# Mutational analysis of a nanobody designed against an antibiotic biosynthesis monooxygenase

The target was an antibiotic biosynthesis monooxygenase from Pseudomonadota, or possibly one domain of it. The site combined a helical surface, bearing aromatic and small side chains, with neighbouring strands that carried several basic residues. The binder was a 112-residue nanobody. All structures and binding effects described here were computed, and none was measured in a laboratory.

Target sequence: MLHIAPQEIAMIVTVFRSRLKADAHADYFDLAPQMSALAQTMPGYISHKVFRAEDGERVIIVEFEDEAGQREWSLNVLHVSAKKQGRANFYAEYNVKVCQVLRESRFKADDS

Starting nanobody: EVQLVESGGGLVQAGGSLRLSCVASGINAEDYELAWYRQPPGNERDWVATIEGDTLYYADSVKGRFTVSRDNAKNTLYLQMNSLEPEDTATYYCWDFEDPIWGQGTLVTVSS

Residues were numbered sequentially along each chain, without an antibody numbering scheme. Each mutant was made from, and compared with, the best design so far, termed the reference.

## 1. Glutamate 98 to asparagine

In the binder's CDR3 loop, glutamate 98 was mutated to asparagine. Glu98 had formed a salt bridge with target Arg52 and lain against target Val50, to which it was hydrogen-bonded backbone to backbone. Built from the starting design, the mutant was predicted to be the stronger binder and became the reference.

Asn98 kept the backbone pairing and added a side-chain hydrogen bond to the Val50 backbone, while binder Phe97 lost contact with target Tyr28. A short, neutral amide probably suited this exposed strand edge well enough to outweigh the lost salt bridge.

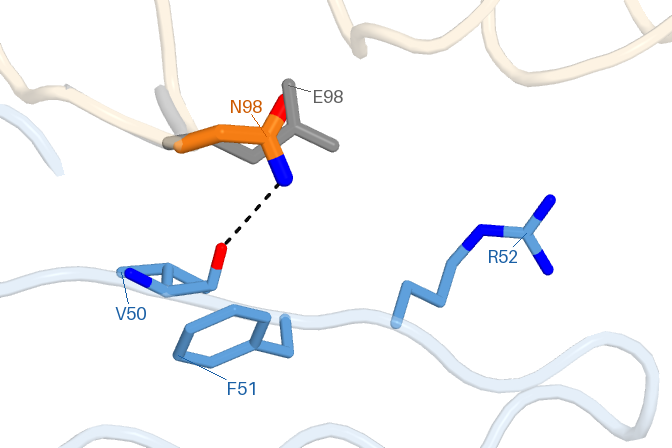
Glutamate 98 to asparagine beside target Val50, Phe51 and Arg52, with the old side chain gray, the new one orange and target residues blue. Only one of the repeated predictions is pictured each time, with dashes for its possible hydrogen bonds; a bond that most other predictions lack is treated as absent in the text.

## 2. Phenylalanine 97 to methionine

CDR3 phenylalanine 97, which rested on target Phe29 and Ala32, was mutated to methionine. Relative to the reference, this seemed in the model to leave complex formation unaffected, and it was not retained.

Met97 touched target Tyr28 and Phe29. Binder Trp95 picked up the Ala32 contact, and binder Glu52 reached Phe29. A flexible hydrophobic chain could apparently stand in for the ring.

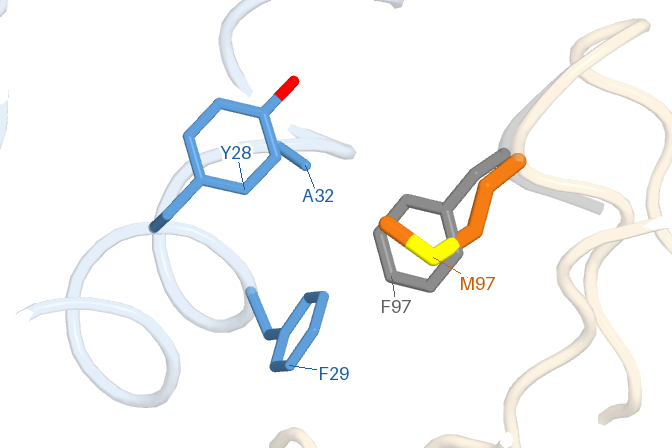
Phenylalanine 97 to methionine, with target Tyr28, Phe29 and Ala32.

## 3. Alanine 29 to serine

CDR1 alanine 29, which had no persistent contact with the target, was mutated to serine. The predicted effect on binding was neutral, and the reference stood. Ser29 also stayed clear of the target, presumably leaving its hydroxyl without a partner there.

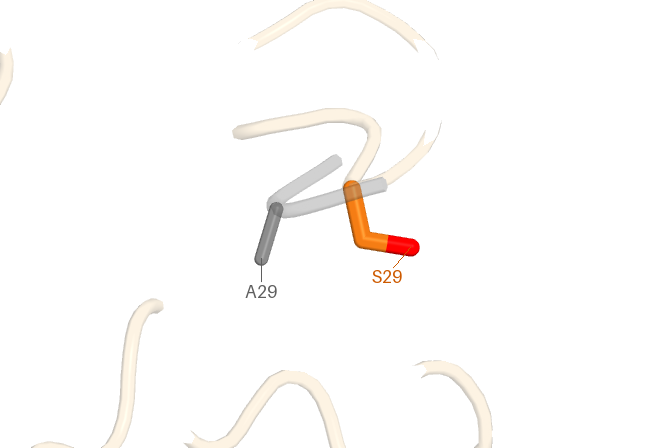
Alanine 29 to serine, with no target residue near enough to be drawn.

## 4. Aspartate 31 to leucine

CDR1 aspartate 31, likewise without a stable target contact, was mutated to leucine. Binding was expected to be comparable, so Asp31 was kept. Leu31 found no lasting contact either, which probably explained why exchanging a charge for a hydrophobic group mattered so little.

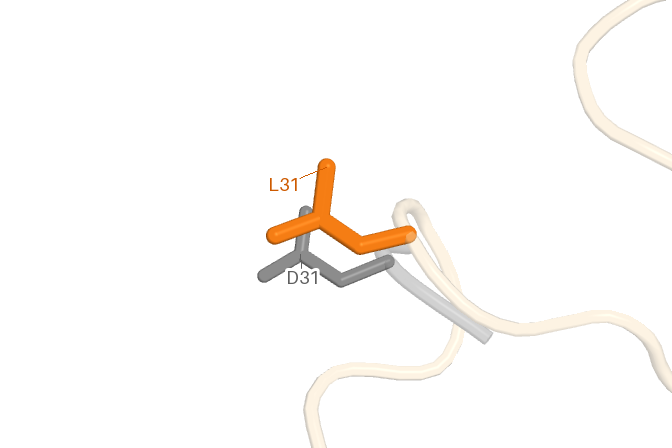
Aspartate 31 to leucine, with no target residue within drawing range.

## 5. Glutamate 33 to aspartate

CDR1 glutamate 33 was mutated to aspartate. It had lain against target Arg52 and formed salt bridges with Arg52 and Arg58. Introduced into the binder, the mutation improved the predicted affinity, and this mutant became the reference.

Asp33 preserved the Arg52 interactions but no longer bridged to Arg58, and binder Glu52 gained contact with target Phe29. These contacts did not readily explain the gain, although a shorter acid may lose less conformational freedom on binding.

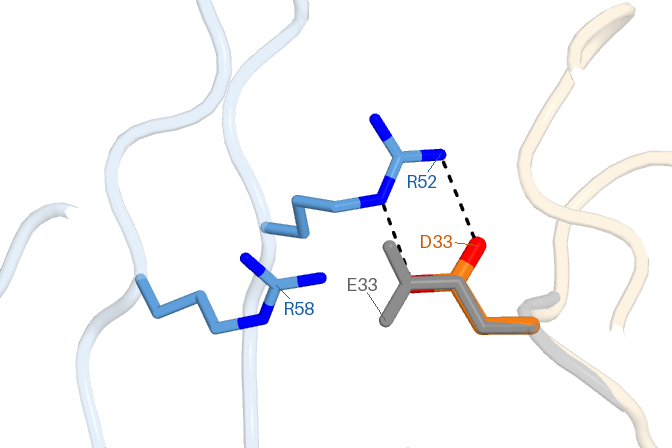
Glutamate 33 to aspartate, with target Arg52 and Arg58.

## 6. Tyrosine 57 to serine, aspartate 99 to tyrosine and proline 100 to alanine

This mutant combined tyrosine 57 to serine in CDR2 with aspartate 99 to tyrosine and proline 100 to alanine in CDR3. Tyr57 had covered target His25 and Phe29 and hydrogen-bonded to His25. Asp99 had formed a salt bridge with target Lys49, and Pro100 had rested on target His48. Next to the reference, the mutant was predicted to bind worse, and it was discarded.

Ser57 only grazed Phe29, Tyr99 met Lys49 through packing and a hydrogen bond, and Ala100 still touched His48. Losing the ring at 57 or the charge pair at 99 could plausibly have been responsible, but the effects were not separated.

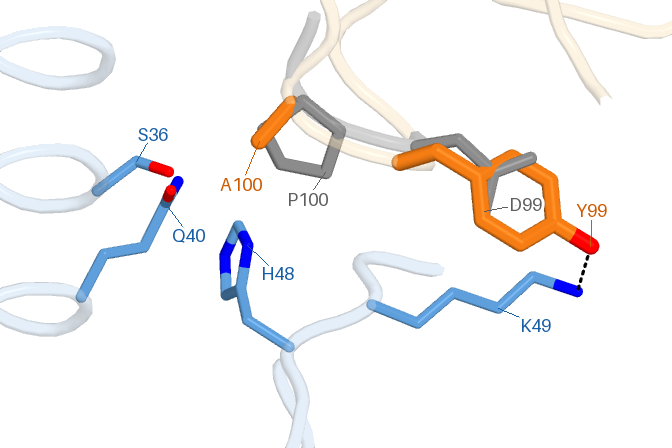
Proline 100 to alanine and aspartate 99 to tyrosine, with target Ser36, Gln40, His48 and Lys49.

## 7. Aspartate 31 to leucine

Aspartate 31, still not engaging the target, was again mutated to leucine, now alongside Asp33. The mutant was modelled as neither stronger nor weaker than the reference and was set aside. Leu31 again made no steady contact, consistent with a position outside the interface.

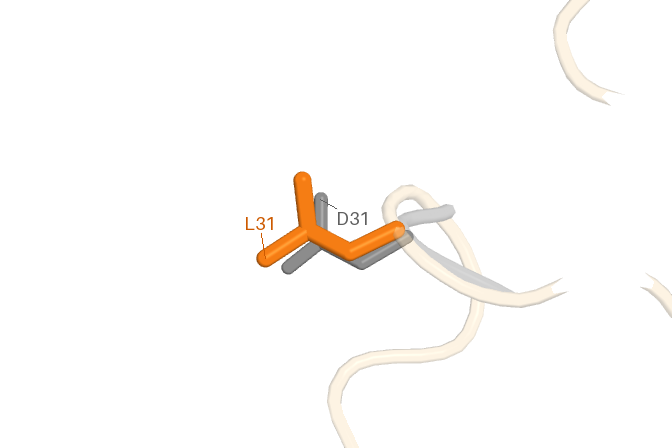
Aspartate 31 to leucine, with no target residue close enough to appear.

## 8. Proline 100 to aspartate

CDR3 proline 100, which lay against target His48, was mutated to aspartate. In the prediction, this neither favored nor disfavored complex formation, and the reference was unchanged.

Asp100 kept the His48 contact and hydrogen-bonded to target Ser36 and Gln40. Binder Trp47 and Trp95 also gained contacts with target Asp30 and Ala32, respectively. The new bonds may only have repaid the cost of stripping water from a carboxylate and giving up proline's rigidity.

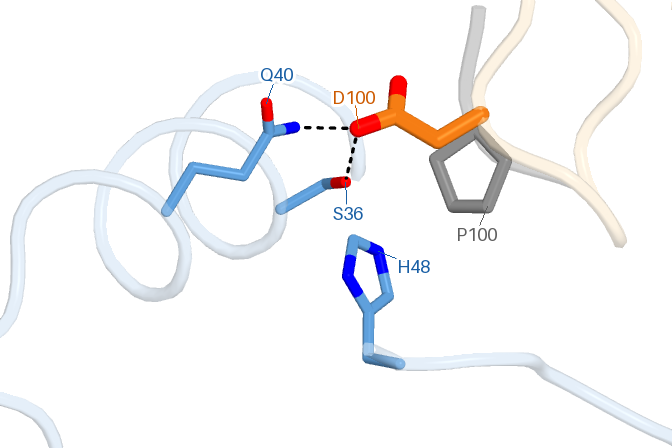
Proline 100 to aspartate, with target Ser36, Gln40 and His48.

## 9. Tyrosine 57 to phenylalanine

CDR2 tyrosine 57 was mutated to phenylalanine, removing the hydroxyl from a residue that hydrogen-bonded to target His25 and packed against His25 and Phe29. The computed verdict on binding was neutral, and tyrosine was retained. Phe57 preserved the packing without the hydrogen bond, suggesting that the ring supplied most of this position's contribution.

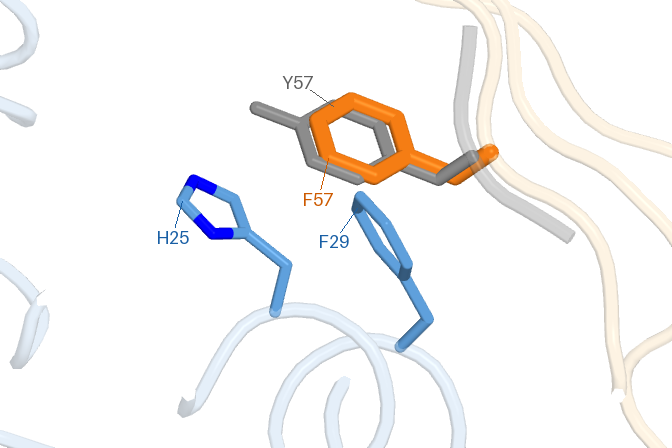
Tyrosine 57 to phenylalanine, with target His25 and Phe29.

## 10. Threonine 50 to serine, phenylalanine 97 to tryptophan and proline 100 to arginine

Threonine 50 to serine in CDR2 was combined with phenylalanine 97 to tryptophan and proline 100 to arginine in CDR3. On the target, Thr50 had touched Phe29, Phe97 had touched Phe29 and Ala32, and Pro100 had touched His48. Binding was expected to be far poorer, and the mutant was dropped.

Ser50 still met Phe29, Trp97 spread across Tyr28, Phe29, Ala32 and Pro33, and Arg100 lay along His48 and Val50. Binder Trp95 lost contact with target Ser36. The bulkier ring may have crowded the helix, or the arginine may have been unwelcome near basic strands, but no mutation was isolated.

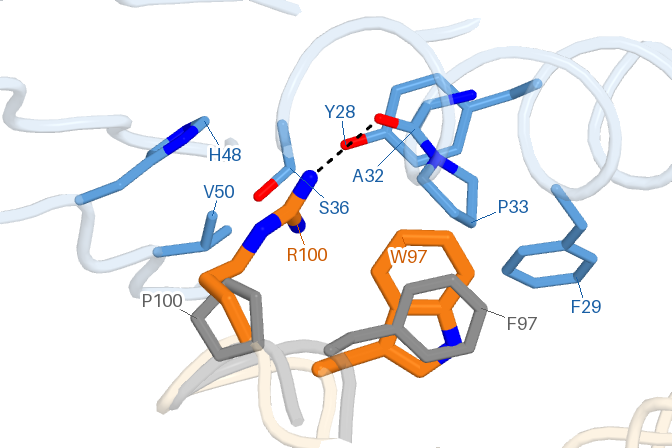
Proline 100 to arginine and phenylalanine 97 to tryptophan, with target residues including Phe29, Pro33, His48 and Val50.

## 11. Leucine 56 to threonine

CDR2 leucine 56, which had no sustained target contact, was mutated to threonine. The predicted affinity was conserved, and the mutation was not carried forward. Thr56 also remained off the interface, which probably accounted for the tolerance.

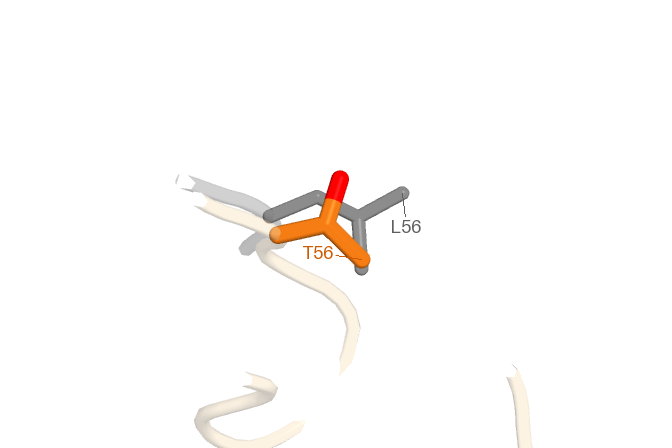
Leucine 56 to threonine, with no target residue near enough to be shown.

## 12. Tryptophan 95 to tyrosine, phenylalanine 97 to methionine and proline 100 to aspartate

Within CDR3, tryptophan 95 was mutated to tyrosine, phenylalanine 97 to methionine and proline 100 to aspartate. Trp95 had rested on target Pro33 and Ser36, Phe97 on Phe29 and Ala32, and Pro100 on His48. Compared with the reference, the mutant was predicted to bind better, and it became the new reference.

Tyr95 kept the Pro33 contact and Met97 the Phe29 contact, while Asp100 lay against Ser36 and His48 and hydrogen-bonded to Gln40. The smaller ring at 95 may have let Asp100 settle against the helix. Met97 and Asp100 had each been neutral alone, but Tyr95 was never tested singly, so the gain could be assigned only to the combination.

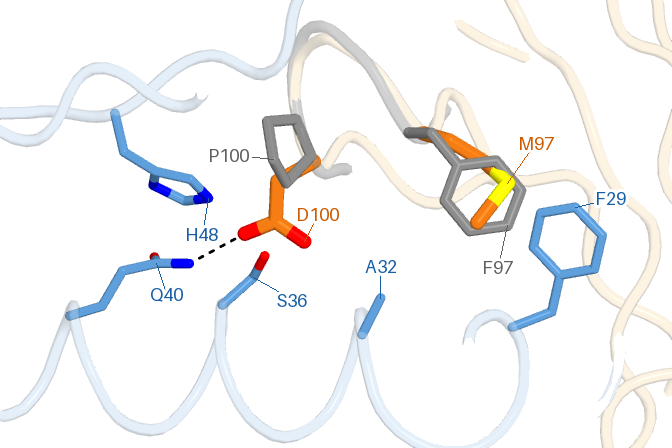
Proline 100 to aspartate and phenylalanine 97 to methionine, with target Phe29, Ala32, Ser36, Gln40 and His48.

## 13. Asparagine 98 to lysine

CDR3 asparagine 98, whose backbone and side chain were hydrogen-bonded to the backbone of target Val50, was mutated to lysine. The resulting mutant was predicted to be the weaker binder, and Asn98 stayed.

Lys98 retained only the backbone pairing, and binder Asp33 no longer packed against target Arg52. The missing amide bond was a likely cause, perhaps compounded by a positive charge near that arginine.

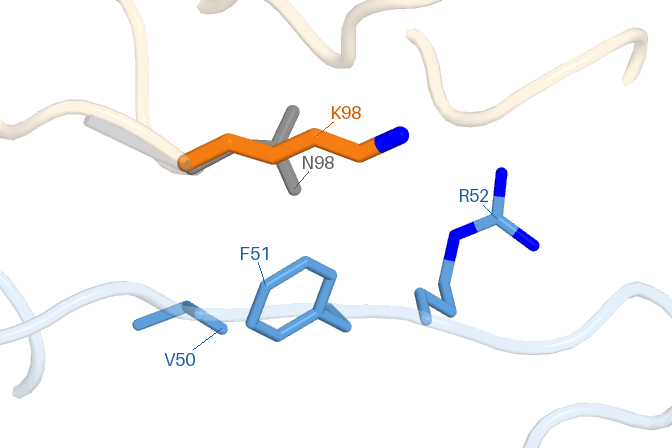
Asparagine 98 to lysine, with target Val50, Phe51 and Arg52.

## 14. Tyrosine 32 to lysine, glutamate 52 to methionine and asparagine 98 to aspartate

This mutant joined tyrosine 32 to lysine in CDR1, glutamate 52 to methionine in CDR2 and asparagine 98 to aspartate in CDR3. Tyr32 had just brushed target Lys49. Glu52 had touched target Phe29 and Arg52 and formed salt bridges with Arg52 and Arg58, while Asn98 had bonded to the Val50 backbone. Relative to the reference, the mutations seemed in the model to disfavor complex formation strongly, and none was kept.

Lys32 brought a like charge close to Lys49, Met52 kept the packing without the salt bridges, and Asp98 kept only the backbone pairing. Binder Asp33 lost its packing against target Arg52, and binder Tyr57 its bond to target His25. Poorer charge complementarity probably contributed, as might the inability of a carboxylate at 98 to donate a hydrogen bond, though the individual costs were unknown.

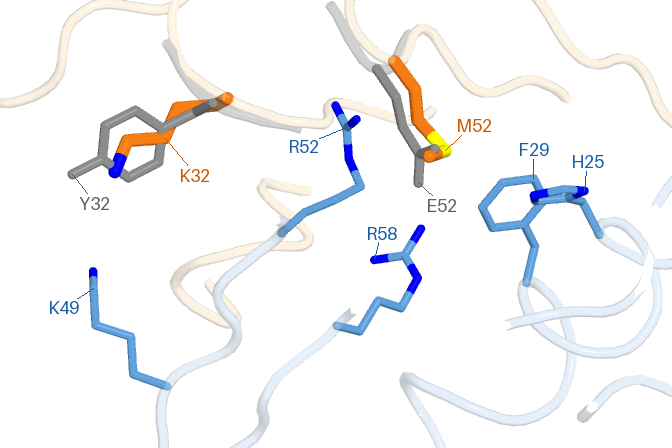
Glutamate 52 to methionine and tyrosine 32 to lysine, with target His25, Phe29, Lys49, Arg52 and Arg58.

## 15. Glutamate 52 to histidine, tyrosine 57 to glycine and tyrosine 95 to histidine

Glutamate 52 to histidine and tyrosine 57 to glycine in CDR2 were combined with tyrosine 95 to histidine in CDR3. Glu52 had paired with target Arg52 and Arg58 and touched Phe29, Tyr57 had engaged His25 and Phe29, and Tyr95 had rested on Pro33. The computed verdict on binding was strongly unfavorable, and the reference stood.

The complex could not be modelled reliably, so no new contacts could be assigned. Removing an acid from the arginines while stripping aromatic cover from the helix may have weakened both halves of the interface at once.

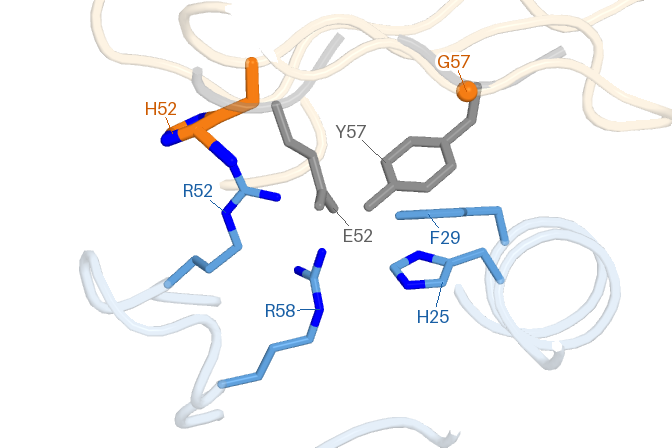
Glutamate 52 to histidine and tyrosine 57 to glycine, with target His25, Phe29, Arg52 and Arg58.

## 16. Tyrosine 57 to phenylalanine

Tyrosine 57, still packed against target His25 and Phe29 and hydrogen-bonded to His25, was mutated to phenylalanine in the current reference. Binding was expected to be comparable, and the mutation was not adopted. Phe57 again kept the packing alone, supporting the inference that the hydroxyl was dispensable.

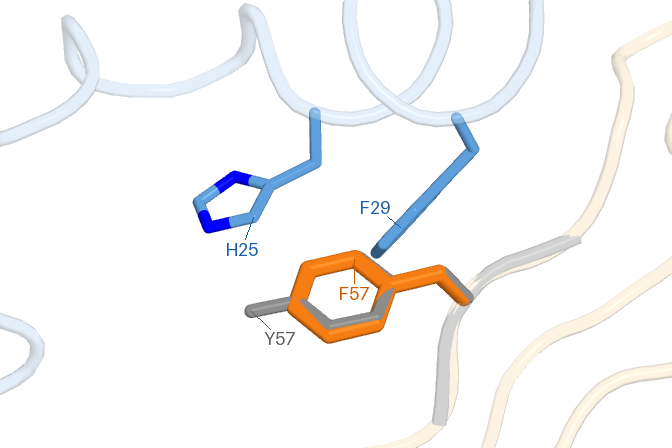
Tyrosine 57 to phenylalanine, shown against target His25 and Phe29.

## The best design and the preferences of the site

Mutant 12 was the best design overall, carrying Asp33, Tyr95, Met97, Asn98 and Asp100. Its interface was modelled with confidence, and it was predicted to bind far better than the starting nanobody.

Final nanobody: EVQLVESGGGLVQAGGSLRLSCVASGINAEDYDLAWYRQPPGNERDWVATIEGDTLYYADSVKGRFTVSRDNAKNTLYLQMNSLEPEDTATYYCYDMNDDIWGQGTLVTVSS

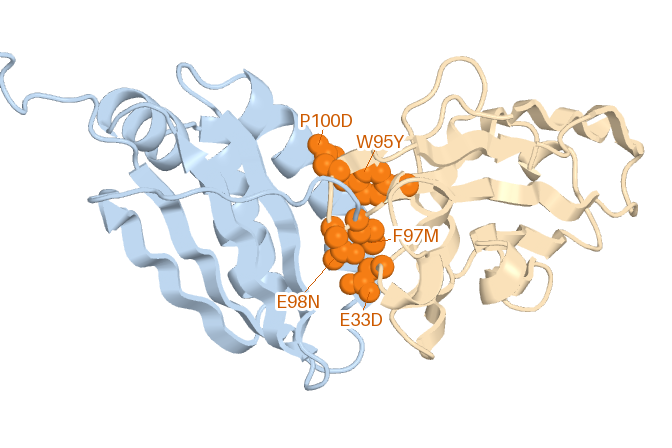
The whole final complex, with the target pale blue, the binder pale orange and the side chains that differ from the start as orange spheres.

Over the target's helical surface, the predictions favored aromatic and hydrophobic cover. Target Phe29 was surrounded by binder Trp47, Thr50, Tyr57 and Met97, and target Pro33 by binder Tyr37, Tyr95 and Trp102, with Tyr37 also hydrogen-bonding to the Phe29 backbone. The framework residues 37, 47 and 102 were never varied. Either tyrosine or phenylalanine served at 57, and either phenylalanine or methionine at 97.

Along the strands, the predictions favored acids facing the basic residues: binder Asp33 against target Arg52, binder Glu52 against Arg52 and Arg58, and binder Asp99 against Lys49. Position 98 did best with a neutral asparagine bonded to the target's Val50 backbone. Binder Asp100, reaching target Gln40, was favored only in company with Tyr95 and Met97. The substitutions at binder positions 29, 31 and 56, away from the interface, offered no predicted benefit.

The clearest feature to avoid was lysine at 98. On the weaker evidence of combined mutations, the predictions also argued against adding positive charge at 32 or 100, removing the acids at 52 or 99, losing the ring at 57, and enlarging 97 to tryptophan.